The target is small nuclear ribonucleoprotein E, a subunit of the spliceosome's Sm ring: MAYKGPAKVQKVMVQPINLIFRYLQNRSRVQVWIYENITTRIEGHIVGFDEYMNLVLDDAEEFNIKTKNRKELGRIMMKGDNITLIQSLDSTNSSG

The starting binder is a nanobody of 119 residues: QVKLQESGGGLVQPGGSLRLSCASSVPISSFTFLGWYRQAPGKQRELVAGILRGGTAGYADSVKGRFTISRDDAKNTVFLQMNSLTTEDTAVYYCNALRIRGSRFYEYWGQGTQVTVSS

Computed backbone of the complex, before any changes:
């Protein structure tokens, strides 16, 4: 029987709940990377999340990393299926 | 209208225990997140413990191993068991509930219950 490697989804699932909890706890502003969109990021303060990694952001902005344009979005919800990566803007060390 | 009511606070000696309760006027199964925050004098309100609808719980580093959040959906109540209390745990404790529906987010707070740990 052919050996199958471990599921790649586990890397994402192991980290997100505890990490999101810390962002909520610290009132961190985060940058959220969107699946298959390398130019546009969403930034905001995490104020809620659920077991499916859906994320509620307050004071959210759409940020275009090429043009540096920002568009205010207010309070939004992002579907977990569309999230590739979440980074803190407040606690992130720029050297890292 | 959603109402959250905390109870179980009080005065306790260091090393002691308290159990906080938060009763909801609506089924707690309708909330995506239930949490306990605390605010000590002169400090910002901080998230102490949270529990998702599916039962996954998270804790602030300062309370891990000492505090346990739990929920009883049949009683519409969320609990915070606090053991090995220290004076640093003195604060007003607030119950918090979050509901996500579509693109909307609803947040609810109790009025708070005082916990005082004093030698």
């Amino acid at each position: 029987m052919a050996y199958k490697g471990p599921a790649k989804v586990q890397k994402v699932m192991v980290q997100p709940i505890n990490l999101i909890f810390r962002y909520l706890q610290n009132r961190s502003r985060v940058q959220v990377w969107i699946y298959e969109n390398i130019t546009t990021r969403i930034e905001g303060h995490i104020v809620g999340f659920d077991e499916y990694m859906n994320l509620v952001l307050d004071d959210a902005e759409e940020f275009n990393i090429k043009t540096k344009n920002r568009k205010e979005l207010g309070r939004i919800m992002m579907k977990g299926d569309n999230i590739t990566l979440i980074q803190s803007l407040d606690s992130t060390n720029s050297s890292g | 209208q959603v109402k959250l009511q905390e109870s179980g606070g009080g005065l306790v000696q260091p090393g002691g225990s308290l159990r906080l309760s938060c009763a909801s006027s609506v089924p707690i199964s309708s909330f995506t997140f239930l949490g306990w925050y605390r605010q000590a004098p002169g400090k910002q309100r901080e998230l102490v413990a949270g529990i998702l609808r599916g039962g996954t719980a998270g804790y602030a580093d300062s309370v891990k191993g000492r505090f346990t959040i739990s929920r009883d959906d049949a009683k519409n109540t969320v609990f915070l068991q606090m053991n090995s209390l220290t004076t640093e745990d003195t604060a007003v404790y607030y119950c918090n509930a979050l509901r996500i529906r579509g693109s909307r987010f609803y947040e609810y707070w109790g009025q708070g219950t005082q916990v005082t740990v004093s030698s």

The target site combines a helical stretch (I17, N18, F21, R22, L24, Q25) with strand residues (V47, G48, F49, D50, N54, V56, M77) and charged loop residues (E51, R75, K79). Numbering runs sequentially along each chain, without an antibody scheme. Every structure and outcome here is computed, and none has been confirmed by experiment. Each step edits the parent, the best design so far.

## Step 1: Two phenylalanines

Once F33->Y/F105->A is introduced, the predicted interaction with the target weakens. CDR1 gains a hydroxyl and CDR3 loses an aromatic ring. Neither the starting design nor this variant is placed reliably on the target, so contacts cannot explain the drop. The parent stays.

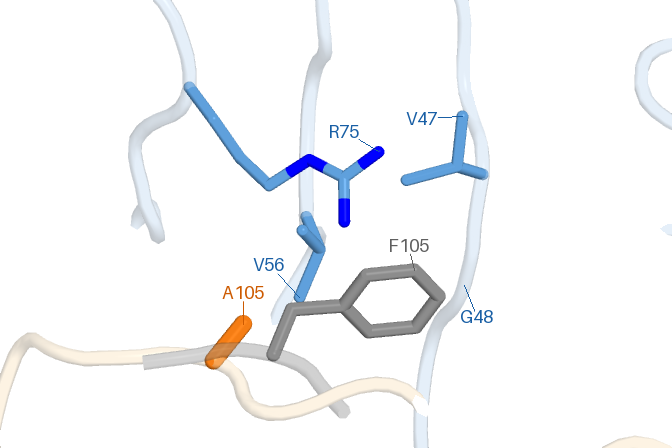
F105->A near target V47, G48, V56 and R75, with the old side chain gray, the new one orange and target residues blue. Only one of the repeated predictions is pictured each time, with dashes for its possible hydrogen bonds; the text follows the consensus of the predictions, so the two can differ.

## Step 2: Adding arginines

After G50->R/L52->R/T56->N/S103->R, the modelled affinity is lower. These edits add considerable bulk and positive charge, mostly to CDR2. There is still no trustworthy pose to interpret, and the edits are dropped.

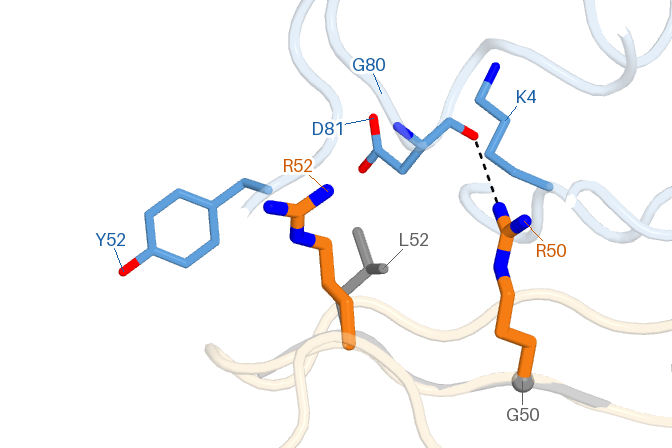
L52->R/G50->R near target K4, Y52, G80 and D81, with the old binder laid onto the new pose.

## Step 3: Redistributing bulk in CDR2

With R53->S/G58->F, predicted binding improves, and the nanobody settles into a defined pose. Binder S53 hydrogen-bonds to target E51, while F58 rests against target I17, N18, F21 and F49. A ring can cover this largely hydrophobic patch as glycine cannot, though this step does not separate the two edits. Both carry forward.

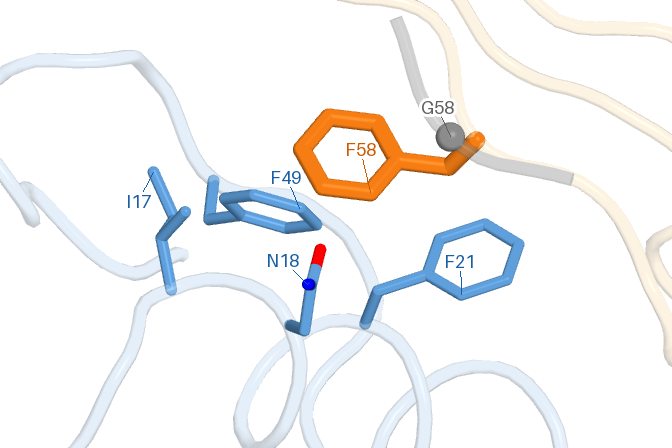
G58->F with target I17, N18, F21 and F49.

## Step 4: Valine at 33

F33->V, applied to the new parent, yields a much looser binder in the prediction. F33 in CDR1 sits against target L24, and with valine the pose becomes uncertain. The shorter side chain probably cannot reach that leucine, so hydrophobicity alone seems insufficient. F33 stays.

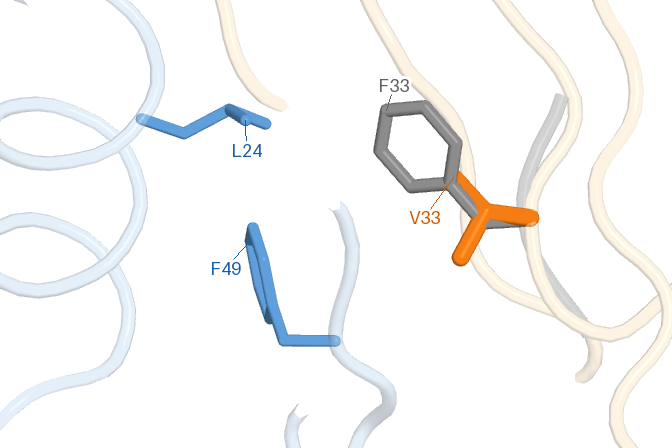
F33->V with target L24 and F49.

## Step 5: Tyrosine at 58, valine at 102

For F58->Y/G102->V, the model expects binding to fall sharply. No reliable pose remains. The added hydroxyl may sit poorly in the patch around target F21 and F49, or valine may strain CDR3 where G102 skims target M77 and K79. Neither edit is kept.

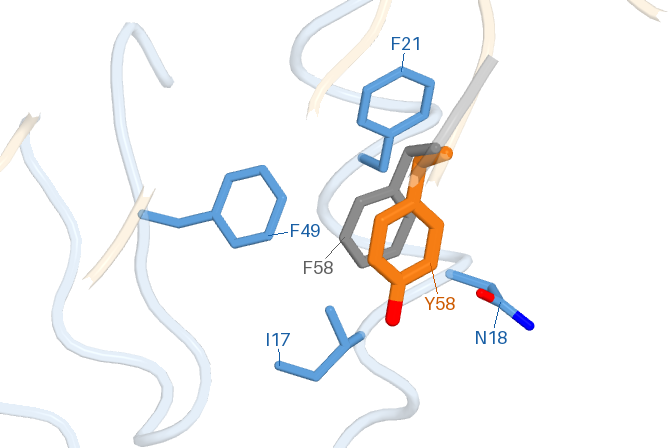
F58->Y with target I17, N18, F21 and F49.

## Step 6: Isoleucine at 58, aspartate at 107

Next comes F58->I/E107->D, predicted to bind far more weakly than the parent. Isoleucine replaces the flat ring against the target helix with a branched chain, and aspartate shortens the acid that forms a salt bridge with target R75. Either could account for the uncertain pose, and both are discarded.

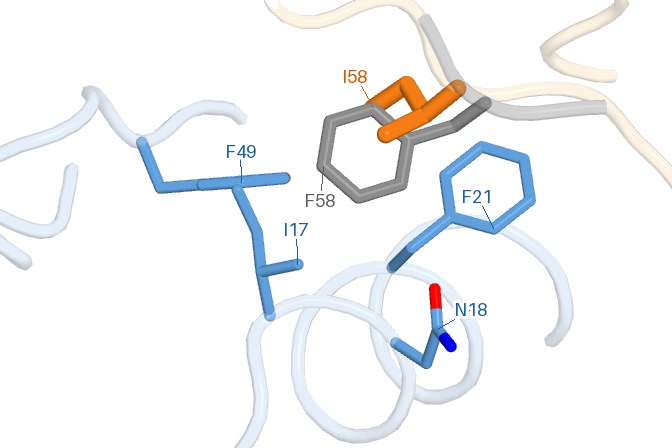
F58->I with target I17, N18, F21 and F49.

## Step 7: Moving aromatics around

Once T32->F/L52->Y/F105->A/E107->W is introduced, the computed interaction weakens greatly and the placement becomes unclear. In the parent, T32 meets target D50 and L52 lies against target I17, F49, D50 and E51, where rings may be too large. The edits also remove F105's packing against target V56, R75, I76 and M77, and E107's salt bridge. The parent stands.

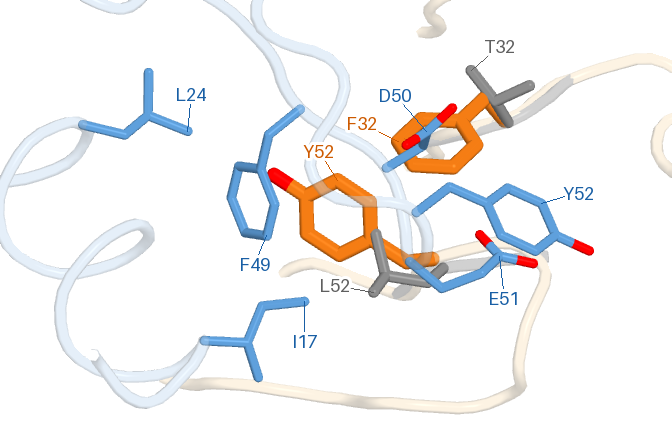
L52->Y/T32->F near target I17, F49, D50 and E51, with the variant laid onto the parent's pose.

## Step 8: A pair of glycines

After F58->G/S103->G, the predicted affinity is much lower, with no dependable pose. Binder S103 only brushes target M77, whereas F58 spans the target helix and F49. Losing the ring is the likelier cause, although a more flexible CDR3 could contribute. Both edits are dropped.

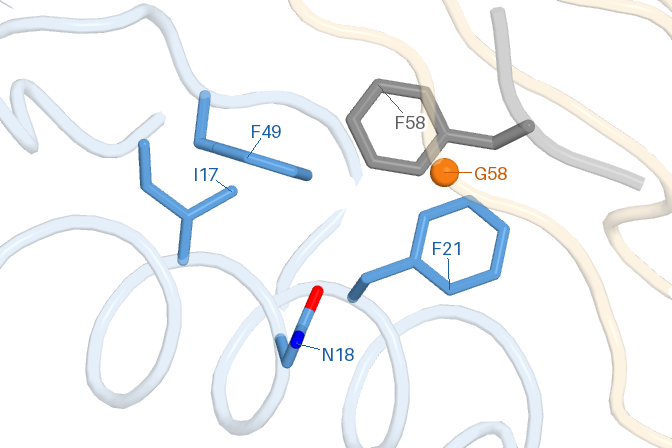
F58->G with target I17, N18, F21 and F49.

## Step 9: Lysine at 50, asparagine at 103

With G50->K/S103->N, modelled binding is reduced and the pose is unresolved. Binder G50 lies just within reach of target F21, so lysine may force a long, charged chain against an aromatic surface. The effect of changing S103, beside target M77, cannot be separated out. The parent stays.

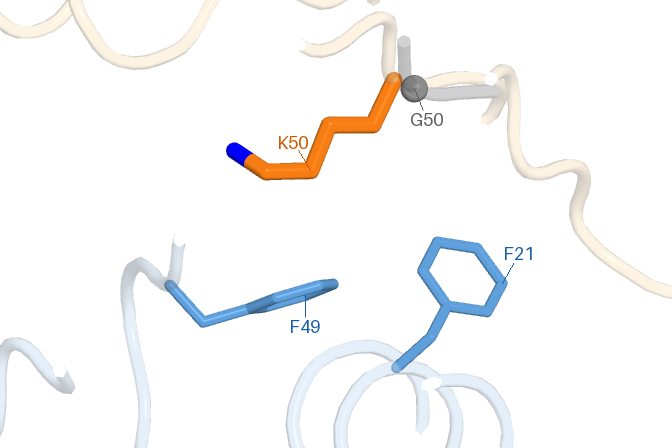
G50->K with target F21 and F49.

## Step 10: Asparagine at 32, proline at 98

Applying T32->N/L98->P yields a looser predicted binder, without a clear pose. The parent's T32 contacts target D50, and its L98 covers target G48 and V56. Proline has less reach and no backbone NH, so it may distort the base of CDR3. Neither edit survives.

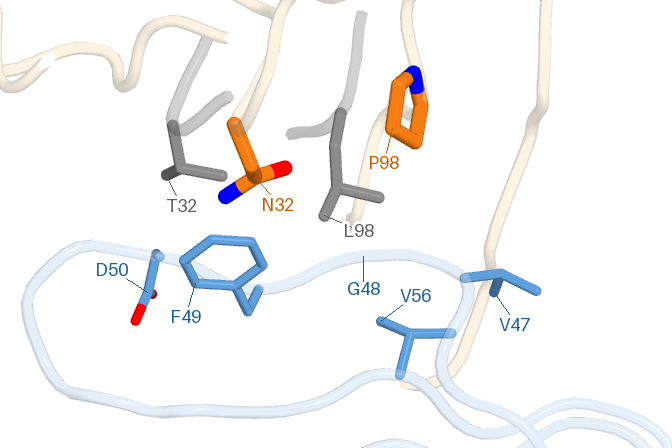
T32->N/L98->P with target V47, G48, F49, D50 and V56.

## Step 11: Asparagine at 53

For S53->N, the model expects binding to hold about level. Serine's hydrogen bond to target E51 gives way to a glancing contact, suggesting that this bond contributes little. With nothing gained, the parent keeps S53.

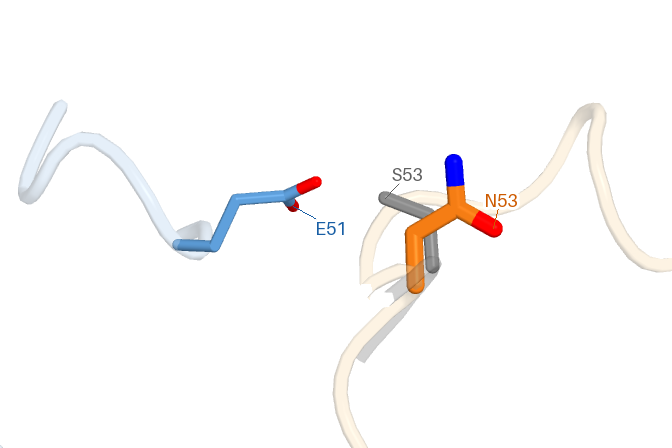
S53->N with target E51.

## Step 12: CDR1 and position 100

The variant F31->I/T32->S/I100->F is predicted to bind more strongly than the parent. Where I100 reaches only target M77, F100 also covers F49, D50, N54 and V56. Binder position 31 makes no consistent contact either way, and S32 touches target D50 more lightly than threonine does. Broader coverage of the strands is a plausible explanation, but no edit is isolated. All three carry forward.

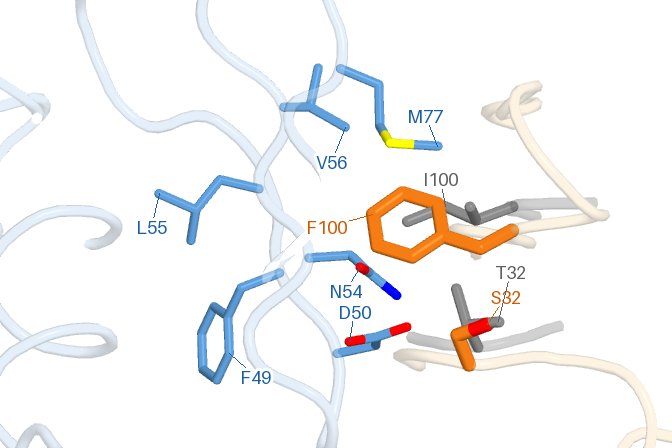
I100->F/T32->S with target F49, D50, N54, V56 and M77.

## Step 13: Lysine at 98

Once L98->K is introduced, the modelled interaction strengthens. Leucine's packing against target G48 and V56 is replaced by a hydrogen bond to the backbone of target V47. Lysine probably suits this spot because its long chain can deliver a polar tip to the strand.

The surroundings shift too. Binder F33 picks up target F21, and binder F100 and F105 reach target G48. Target R75 loses both its contact with F105 and its salt bridge to E107, so that bridge appears dispensable. K98 joins the parent.

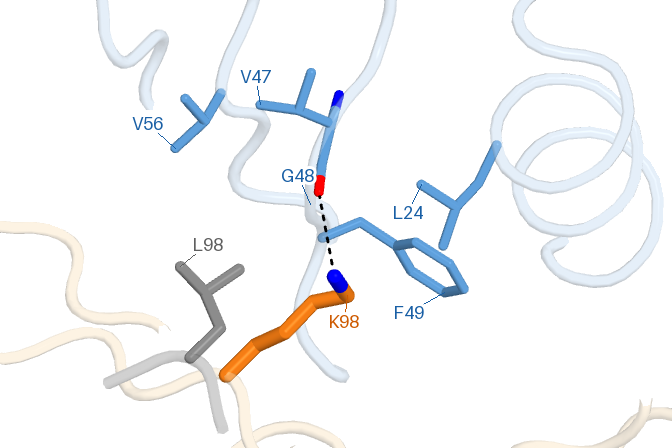
L98->K with target L24, V47, G48, F49 and V56.

## Step 14: Across CDR2 and CDR3

After L52->M/Y59->F/K98->P/S103->T, the computed affinity is far lower and no firm pose emerges. Proline cannot supply K98's bond to target V47, and methionine reshapes the contact with target F49, D50 and E51. The other edits look milder, since Y59 bonds to target R22 through its backbone and S103 merely grazes target M77. Proline is again a suspect, though unproven. The parent stands.

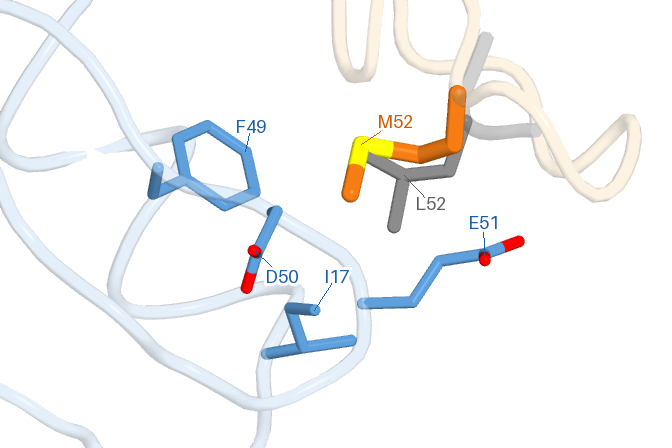
L52->M with target I17, F49, D50 and E51.

## Step 15: Trimming side chains

With S53->G/Y59->T/R104->G, predicted binding is essentially unchanged. G53 bonds to target E51 through its backbone, and position 104 still brushes target M77. T59 grazes target F21 and loses the backbone bond to target R22, but binder K64 also moves away from that arginine. Less repulsion may offset the lost bond. The parent is retained.

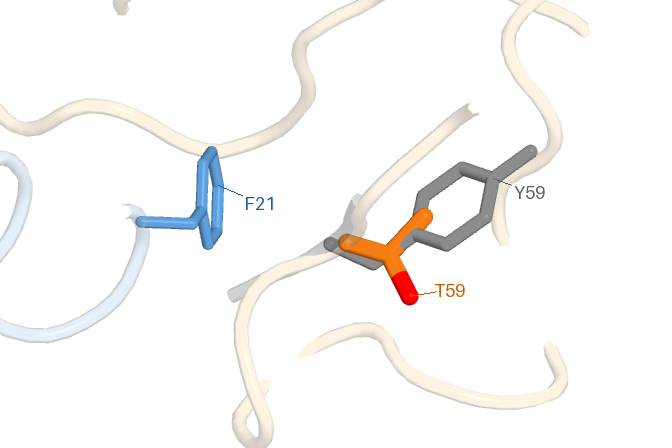
Y59->T with target F21.

## Step 16: Two acids and a tryptophan

Applying S32->E/G54->D/F105->W yields a much looser binder in the model, with no settled pose. Binder S32 sits by target D50, and G54's backbone bonds to target E51, so both new acids risk repulsion. Tryptophan may also be too large where F105 meets target G48 and V56. All are dropped.

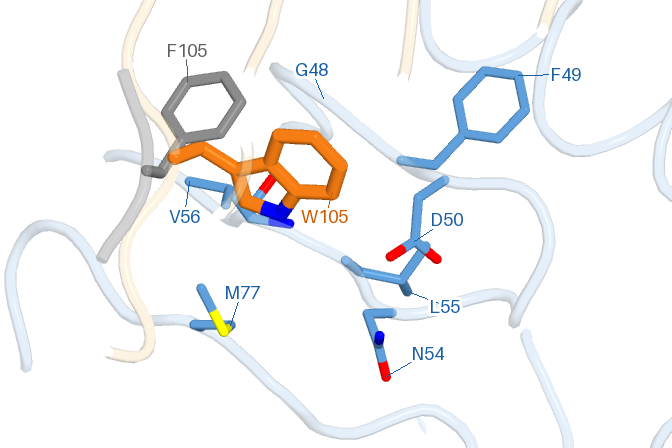
F105->W near target G48, F49, V56 and M77, with the variant laid onto the parent's pose.

## Step 17: Threonine at 58

For F58->T, the model expects binding to fall. Threonine keeps contact with target N18 and F21 but loses I17 and F49, and binder Y59's backbone bond to target R22 disappears. This lone edit gives the cleanest evidence for the ring, whose reach probably lets it bridge helix and strand. F58 stays.

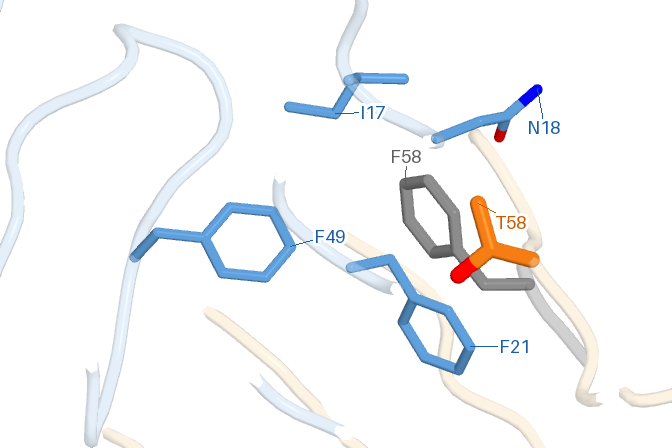
F58->T with target I17, N18, F21 and F49.

## Step 18: Two bases and an isoleucine

Next is S32->K/F100->R/S103->I, predicted to bind far more weakly than the parent. R100 forms a salt bridge with target D50 but gives up phenylalanine's broad packing across the strands. K32 only grazes that aspartate, I103 makes no stable contact, and the hydrogen bonds from binder G54 and K98 vanish. One charge pair apparently cannot repay these losses, and the edits are discarded.

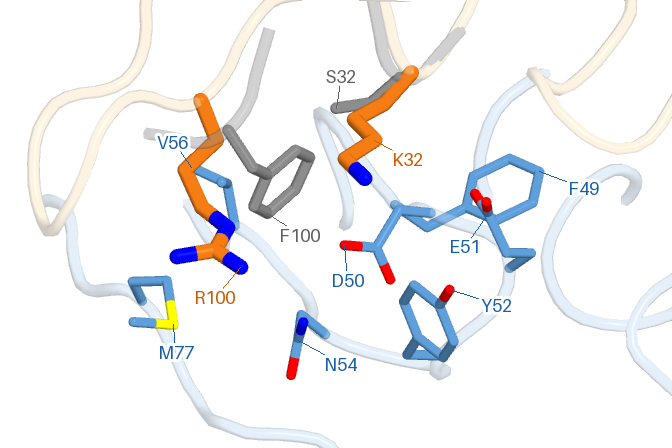
F100->R/S32->K with target F49, D50, E51, N54, V56 and M77.

## Step 19: Reworking CDR3

Once R99->K/F100->L/S103->D/R104->N is introduced, the predicted interaction strengthens. L100 retains the ring's contacts except target G48. Binder position 99 has no steady contact before or after, N104 still skims target M77, and D103 lightly touches target M77 and K79, whose charge may favor an acid. Meanwhile, binder K98 gains packing against target L24, and F105 regains target R75. The benefit may come from the loop fitting better as a whole, and all four edits are kept.

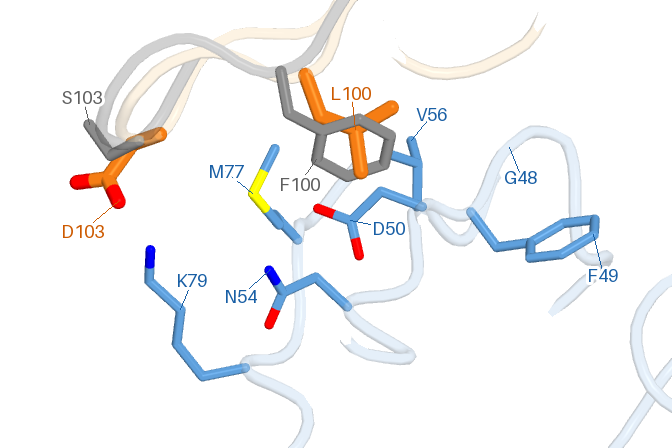
F100->L/S103->D with target F49, D50, N54, V56, M77 and K79.

## What the target wants

Step 19 gives the best design, with far better predicted binding than the start: QVKLQESGGGLVQPGGSLRLSCASSVPISSISFLGWYRQAPGKQRELVAGILSGGTAFYADSVKGRFTISRDDAKNTVFLQMNSLTTEDTAVYYCNAKKLRGDNFYEYWGQGTQVTVSS

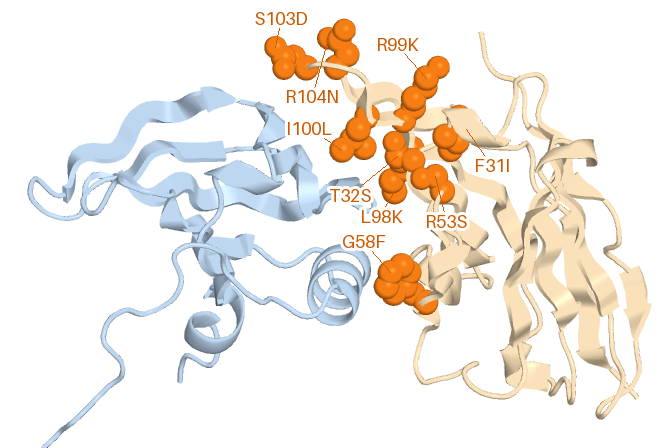
The final complex, with the target pale blue, the binder pale orange and side chains that differ from the start as orange spheres.

The predictions favor hydrophobic coverage running from the target's helix onto its strands. Phenylalanines at binder 33 and 58 both meet target F21 and F49, and shrinking either alone weakens predicted binding. Binder L52 and framework L47 extend this surface. On the strands, the favored designs carry leucine or phenylalanine at binder 100 and retain F105, while lysine outperforms leucine at 98.

Polar contacts look more negotiable. Binder S53 and G54 bond to target E51, and binder Y59 and D61 engage target R22, yet position 53 tolerates asparagine or glycine, and 59 tolerates threonine alongside other edits.

Combined edits give less certain warnings. They favor keeping binder 32 and 50 small, and avoiding proline at 98 and acids beside target D50 and E51. They also argue against trading broad nonpolar packing at binder 100 for a salt bridge.